The target is the nucleoid-associated protein EG19_04065 from Thermoanaerobaculum, or possibly one domain of it. The binding site combines a helical face, where acidic and hydrophobic side chains mingle, with neighbouring strands and a glycine-rich loop. The binder is a nanobody of 112 residues.

Target sequence: MKIQELLRQAQKAQESLQQQLSQLEVEGRAGGGLVVVRLNGLKELKGVSFEPSALTEADAELLAEMVKVAWEEAAREADAKAKGLLASMGLPGGLF

Starting nanobody sequence: EVQLVESGGGLVQAGGSLRLSCVASGINIANHIIAWYRQPPGNERDWVATIFKKNQVIADSVKGRFTVSRDNAKNTLYLQMNSLEPEDTATYYCWDDKSKIWGQGTLVTVSS

Predicted structure:
Amino acid sequence: MKIQELLRQAQKAQESLQQQLSQLEVEGRAGGGLVVVRLNGLKELKGVSFEPSALTEADAELLAEMVKVAWEEAAREADAKAKGLLASMGLPGGLF
Amino acid sequence: EVQLVESGGGLVQAGGSLRLSCVASGINIANHIIAWYRQPPGNERDWVATIFKKNQVIADSVKGRFTVSRDNAKNTLYLQMNSLEPEDTATYYCWDDKSKIWGQGTLVTVSS
Repeated sequence: MKIQELLRQAQKAQESLQQQLSQLEVEGRAGGGLVVVRLNGLKELKGVSFEPSALTEADAELLAEMVKVAWEEAAREADAKAKGLLASMGLPGGLF
Repeated sequence: EVQLVESGGGLVQAGGSLRLSCVASGINIANHIIAWYRQPPGNERDWVATIFKKNQVIADSVKGRFTVSRDNAKNTLYLQMNSLEPEDTATYYCWDDKSKIWGQGTLVTVSS
């Protein structure tokens, strides 16, 4: 296999990976489930959900921190799914 | 490295009060969302309360009876439990949302 063909195959694999990751959804939670953040596998924000008691009882500082922590958990899950997907495709988990 | 240690559990009669402590190390609780959970015998863990800075949110089932406080100088979180009922019997756990670390738990038994 020529080096140029190997590079072309790697580029196609990367594009396929990004497309598959964009279709995966992951979640993070904070405050005992008062806030849920959803990302896709590329860590793009898909939504934020609040329990009603969070909206009536939490102040802005607590709400903001819960969103941040929930995002961080979702991001860790996205990284884990990306590594698993790379492994299933025969690619090193650290490439992306 | 991050460690949470609960204490203060024990046997108490219905209507009584108990104060639990959660001593943290490896984190500064002043900058973390910390929560209390409880696990009744034979059941799943239930969320009880969450605290960050000056604000707390308490589960409806214990609102008005339980409050959370902290002593940042001692890196310690407290759960004050008043008007205890037999259904409050559980192992109580402290949880750090950011590090995802549980404490070992402290058993509270409320007798009728």

Residues are numbered sequentially along each chain, not by an antibody scheme. Every structure and binding effect described here is computed, and none has been measured. Each candidate is made by mutating the template, meaning the best design so far, and is compared with it. The starting nanobody is the first template.

Binder Phe52, in CDR2, lies against target Glu61, Leu62 and Glu65. What happens when Phe52→Tyr adds a hydroxyl to its ring?

Result: The predicted effect is neutral, and the template stays. Tyrosine keeps the same neighbours and forms a hydrogen bond to target Glu65. That bond may only repay the cost of taking both groups away from water.

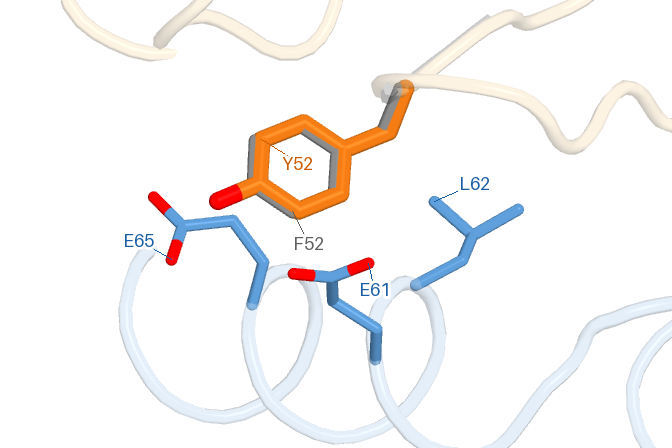
Phe52→Tyr beside target Glu61, Leu62 and Glu65, with the old side chain gray, the new one orange and target residues blue. The close-ups each come from a single predicted structure, whose polar contacts are dashed; some don't hold up in repeat predictions, and the text doesn't count them.

In CDR3, binder Asp97 touches target Ala30 and hydrogen-bonds to the backbone of target Gly31. How does Asp97→Tyr fare?

Result: The predicted effect is strongly negative. The candidate has no reliable placement on the target, so its contacts cannot be read. A large ring may simply not fit so close to the target's backbone.

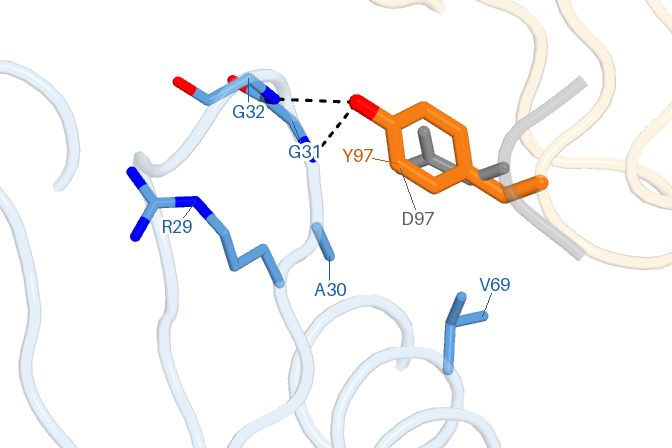
Asp97→Tyr with target Arg29, Ala30, Gly31, Gly32 and Val69.

Binder Asn55, in CDR2, hydrogen-bonds to the backbone of target Glu57 and Asp59 while resting against Ala58, Asp59 and Leu62. What does the similarly shaped side chain of Asn55→Asp do?

Result: This mutation has a strongly negative predicted effect. Aspartate still meets target Asp59 and Leu62, but the backbone hydrogen bonds vanish. It lacks asparagine's hydrogen-bond donor and sets a negative charge beside target Asp59, and both probably hurt.

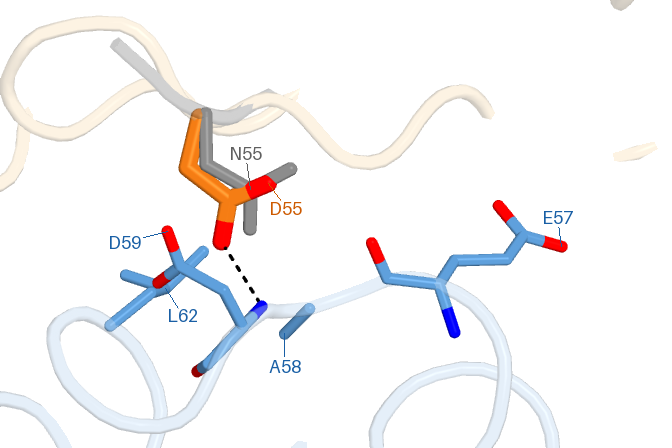
Asn55→Asp with target Glu57, Ala58, Asp59 and Leu62.

Binder Thr50, in CDR2, touches target Gly31, the residue whose backbone also bonds to binder Asp97. What comes of Thr50→Pro/Asp97→Gly?

Result: For the pair, the predicted effect is strongly negative, and no dependable binding arrangement emerges. Proline could distort the binder's strand and glycine could loosen CDR3, but their contributions cannot be separated.

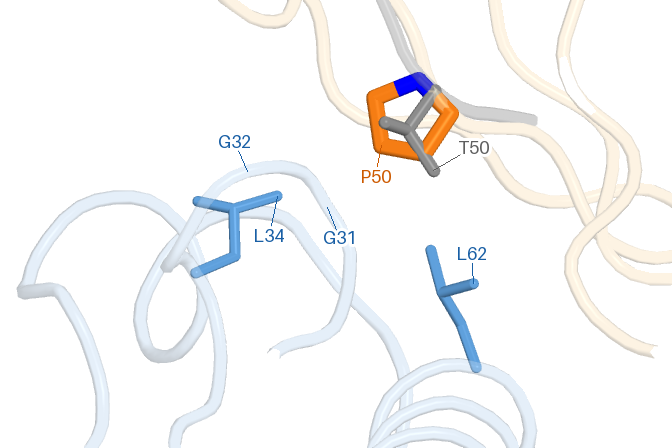
Thr50→Pro with target Gly31, Gly32, Leu34 and Leu62.

What about Thr50→Leu alone, which puts a larger hydrophobic side chain where threonine meets target Gly31?

Result: The prediction is a negative effect. Leucine keeps Gly31 and reaches target Leu62, and binder Lys100 gains a hydrogen bond to the backbone of target Arg29. However, binder Val57 loses target Ala58, which suggests that the extra bulk nudges neighbouring contacts out of place.

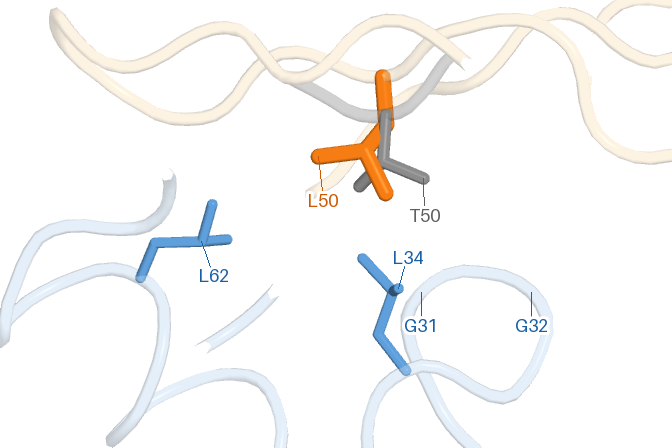
Thr50→Leu with target Gly31, Gly32, Leu34 and Leu62.

Thr50→Phe/Ile58→Phe changes that same Gly31 contact along with binder Ile58, a CDR2 residue that only grazes target Glu57. How do the two rings do?

Result: Their joint predicted effect is negative. Phe50 touches target Gly31, Leu34 and Met66, Phe58 makes no lasting contact, and binder Lys100 again bonds to target Arg29. Meanwhile, binder Trp47 loses target Gly32, binder Val57 loses target Leu34, and binder Asn55 loses its bond to target Glu57. Crowding at position 50 would fit, though Phe58 may share the responsibility.

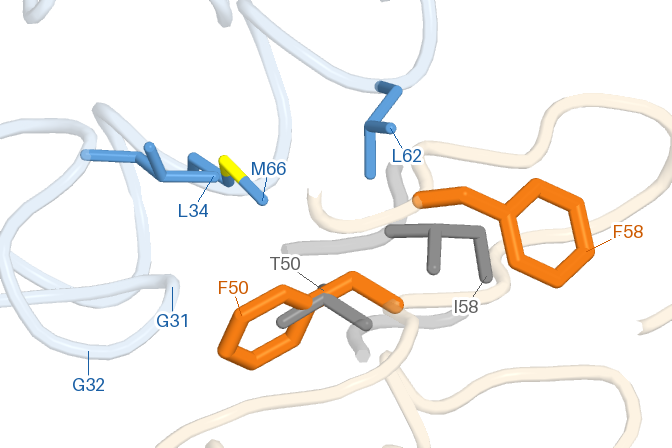
Thr50→Phe/Ile58→Phe with target Gly31, Gly32, Leu34, Leu62 and Met66.

Asn55→Gln keeps the amide that bonds to the backbone of target Glu57 and Asp59, but extends it by one carbon. Does length matter?

Result: A negative effect is predicted. Glutamine touches target Asp59 and Leu62 but gives up Ala58 and the backbone bonds. The amide apparently has to sit at asparagine's distance from the binder's main chain.

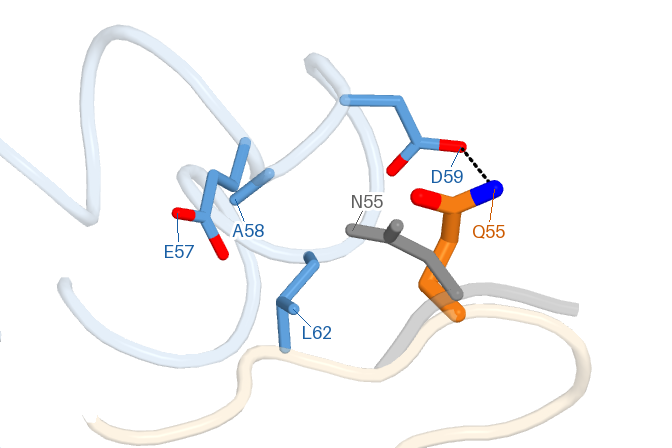
Asn55→Gln with target Glu57, Ala58, Asp59 and Leu62.

Binder Asn55 sits by the acidic target residues Glu57 and Asp59. What happens when Asn55→Arg brings in a positive charge?

Result: Here the predicted effect is strongly negative, with no trustworthy model of the complex. Opposite charge is probably no substitute for a short side chain that fits the target's backbone.

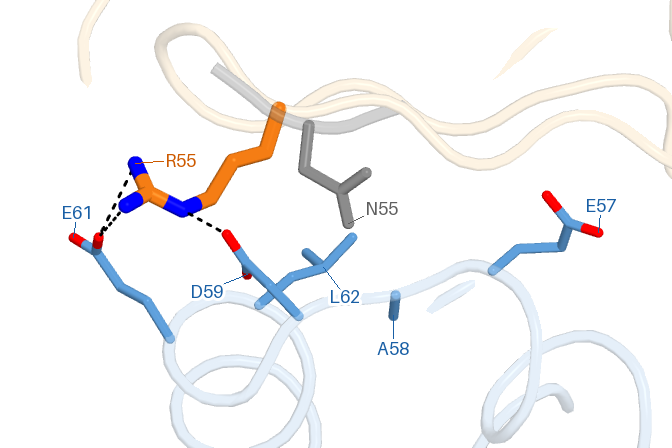
Asn55→Arg with target Glu57, Ala58, Asp59, Glu61 and Leu62.

Binder Lys100, in CDR3, forms a salt bridge with target Glu73 but also lies near the positive Arg76. What follows from Asn55→His/Lys100→Asn, which replaces both this lysine and the backbone-bonding asparagine?

Result: The candidate finds no settled position, and the predicted effect is strongly negative. The other substitutions at position 55 make histidine a plausible cause, but removing the lysine's charge may also contribute.

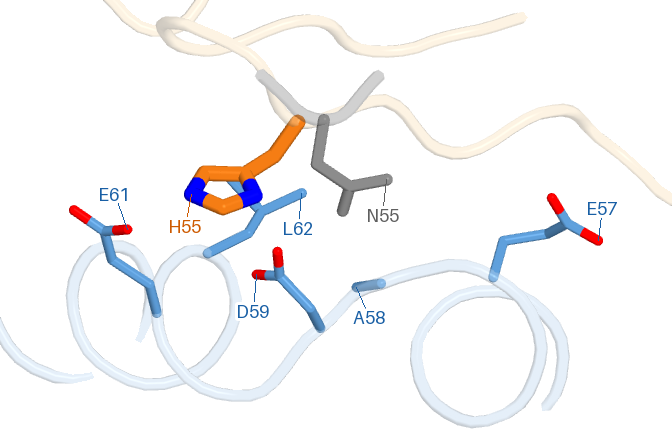
Asn55→His with target Glu57, Ala58, Asp59, Glu61 and Leu62.

In CDR1, binder Ile33 nestles against target Leu62, Glu65 and Met66. How does the smaller, more polar side chain of Ile33→Thr fare?

Result: Its predicted effect is strongly negative, and the binder's placement becomes uncertain. Threonine likely covers too little of the hydrophobic surface formed by target Leu62 and Met66.

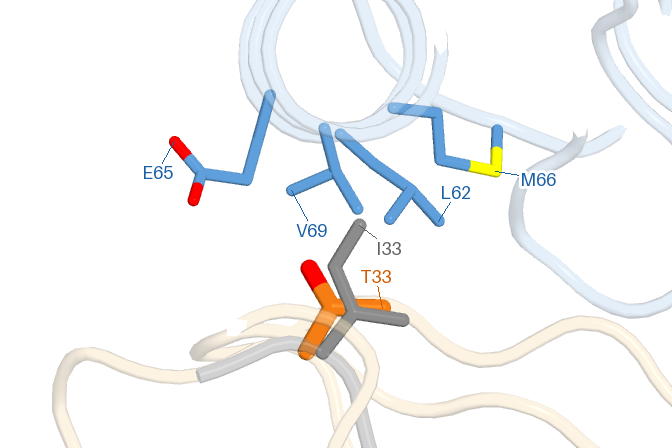
Ile33→Thr with target Leu62, Glu65, Met66 and Val69.

Binder Asn31, in CDR1, only brushes target Glu65, while binder Phe52 lies against Glu61, Leu62 and Glu65. What does Asn31→Asp/Phe52→Tyr do?

Result: The predicted effect is neutral, so neither mutation is kept. Tyr52 again hydrogen-bonds to target Glu65, and Asp31 stays at the fringe. Since Tyr52 alone is also neutral, position 31 seems too peripheral for the added charge to matter much.

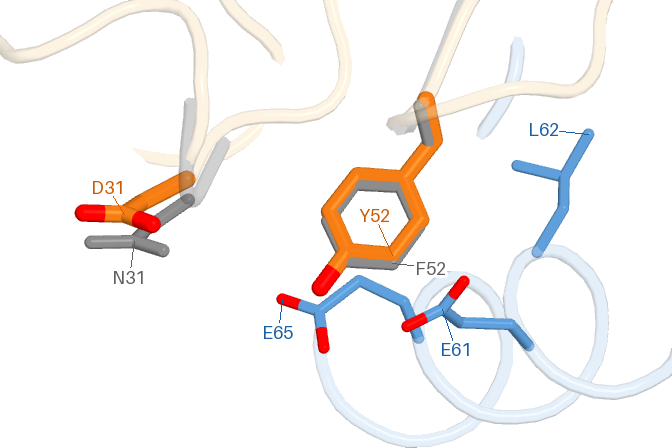
Asn31→Asp/Phe52→Tyr with target Glu61, Leu62 and Glu65.

Binder Val57, in CDR2, contacts target Leu34, Glu57 and Ala58. What comes of lengthening it through Val57→Leu?

Result: The predicted effect is positive, and this candidate becomes the template. Leucine keeps target Glu57 and trades Leu34 and Ala58 for Leu62. Binder Lys100 gains the backbone bond to target Arg29, while binder Trp47 and Thr50 lose their contacts around the target's glycine loop. Reaching the hydrophobic Leu62 from this position may outweigh those losses, though the contacts alone do not settle it.

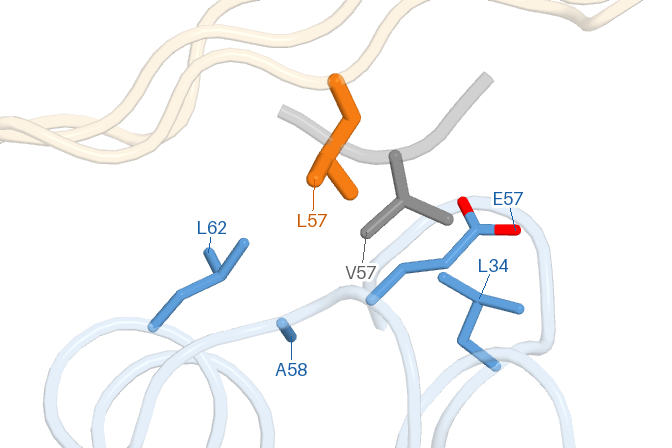
Val57→Leu with target Leu34, Glu57, Ala58 and Leu62.

On this template, binder Lys100 bonds to target Arg29 and pairs with Glu73, whereas binder Ile34, in CDR1, has no consistent target contact. How does Ile34→Leu/Lys100→Asn turn out?

Result: Together they have a strongly negative predicted effect, with no credible docked structure. Losing the salt bridge is one explanation. Another is that leucine disturbs the nanobody's own packing beneath CDR1.

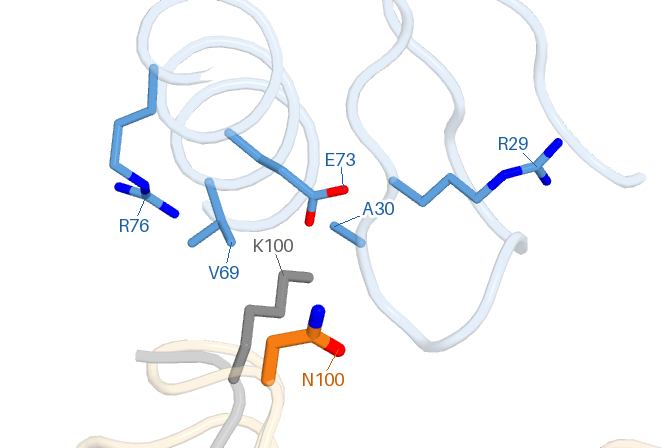
Lys100→Asn with target Arg29, Ala30, Val69, Glu73 and Arg76.

Phe52→Lys/Lys100→Asp puts a positive charge in place of the ring by target Glu61, Leu62 and Glu65, and reverses the charge facing target Glu73. What is the effect?

Result: It is predicted to be strongly negative, and the complex cannot be modelled with confidence. Lysine may cover target Leu62 poorly, and aspartate may repel target Glu73. Either could be enough.

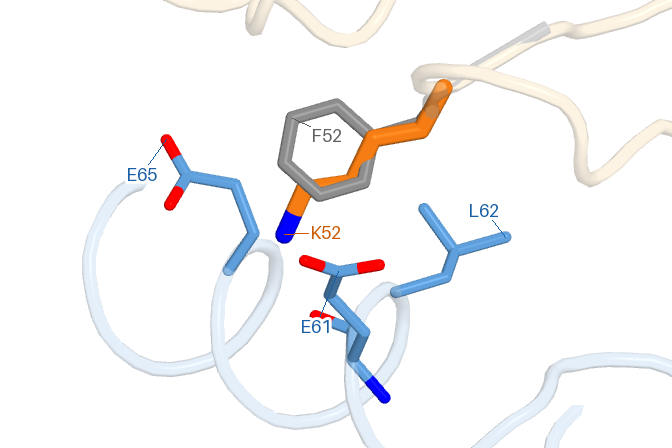
Phe52→Lys, with the candidate laid onto the template's pose, beside target Glu61, Leu62 and Glu65.

Ile33→Tyr/Asp97→Ala enlarges the residue against target Leu62, Glu65 and Met66, and trims the one that touches target Ala30 and bonds to Gly31. How does this combination do?

Result: A positive effect is predicted, and both mutations join Leu57 in the new template. The binder shifts on the target. Tyr33 keeps isoleucine's partners and adds target Val69, while Ala97 only skims Val69 and Glu72. Binder Trp47 now lies against target Gly31, Gly32 and Leu34. Binder Lys53 loses its packing against target Glu61, and binder Lys100 leaves target Arg29 and Glu73, pairing with Glu72 instead. Broader coverage of the helix and a small residue at 97 may together allow the new fit, but neither mutation can be credited alone.

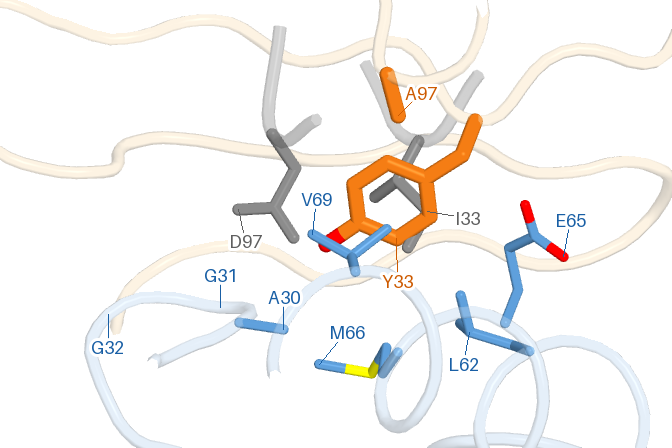
Ile33→Tyr/Asp97→Ala with target Ala30, Gly31, Gly32, Leu62, Glu65, Met66 and Val69.

Binder Tyr33 now spans target Leu62, Glu65, Met66 and Val69. What does the larger ring of Tyr33→Trp bring?

Result: The predicted effect is negative, so tyrosine stays. Tryptophan touches the same residues, binder Lys53 regains its packing against target Glu61, and binder Asn55 gains a hydrogen bond to target Asp59. However, Asn55 no longer rests against target Ala58 and Asp59, and binder Leu57 loses a contact with Ala58 that it makes in the shifted template. The bigger ring may lever CDR2 away from that loop.

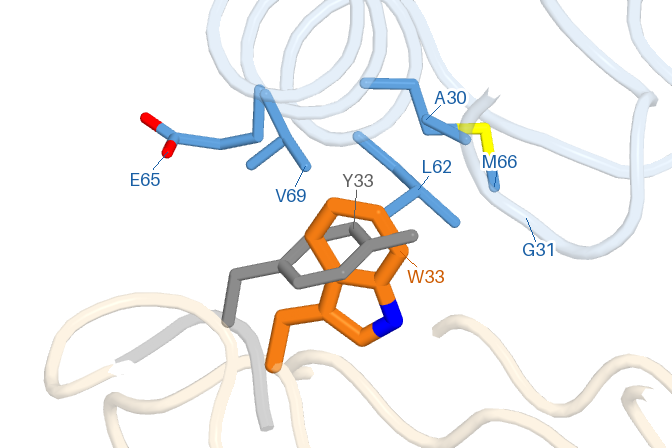
Tyr33→Trp with target Ala30, Gly31, Leu62, Glu65, Met66 and Val69.

The best design overall carries Ile33→Tyr/Val57→Leu/Asp97→Ala. It is predicted to improve on the starting nanobody, with moderate confidence in the modelled interface.

Final nanobody sequence: EVQLVESGGGLVQAGGSLRLSCVASGINIANHYIAWYRQPPGNERDWVATIFKKNQLIADSVKGRFTVSRDNAKNTLYLQMNSLEPEDTATYYCWDAKSKIWGQGTLVTVSS

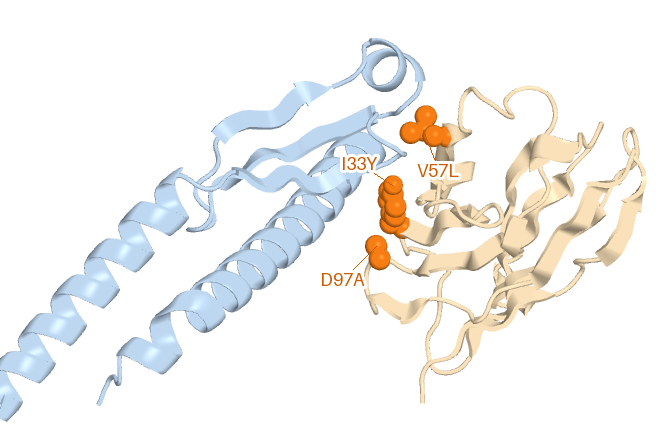
The whole final complex, with the target pale blue, the binder pale orange and the side chains that differ from the start as orange spheres.

The predictions favor a binder that covers the target's hydrophobic patch of Leu62, Met66 and Val69 with well-sized side chains. On the binder, that means tyrosine at 33 (accompanied by alanine at 97), leucine at 57, and phenylalanine or, judging from the starting design, tyrosine at 52. Binder Trp95 also meets target Val69, and framework Trp47 covers target Gly31, Gly32 and Leu34, although neither is varied here.

Around this patch, the predictions favor asparagine at binder position 55, a short, neutral side chain that bonds to the backbone of target Asp59. In the final model, binder Lys53, Lys63 and Lys100 form salt bridges with target Glu61, Glu57 and Glu72, respectively. Keeping Lys100 looks prudent, though it is only ever changed alongside another mutation.

The predictions disfavor a longer or charged side chain at binder position 55, added bulk at 50 or 97, and either threonine or tryptophan at 33. A new contact appears most useful when it leaves the binder well seated on the helix and its neighbouring loop.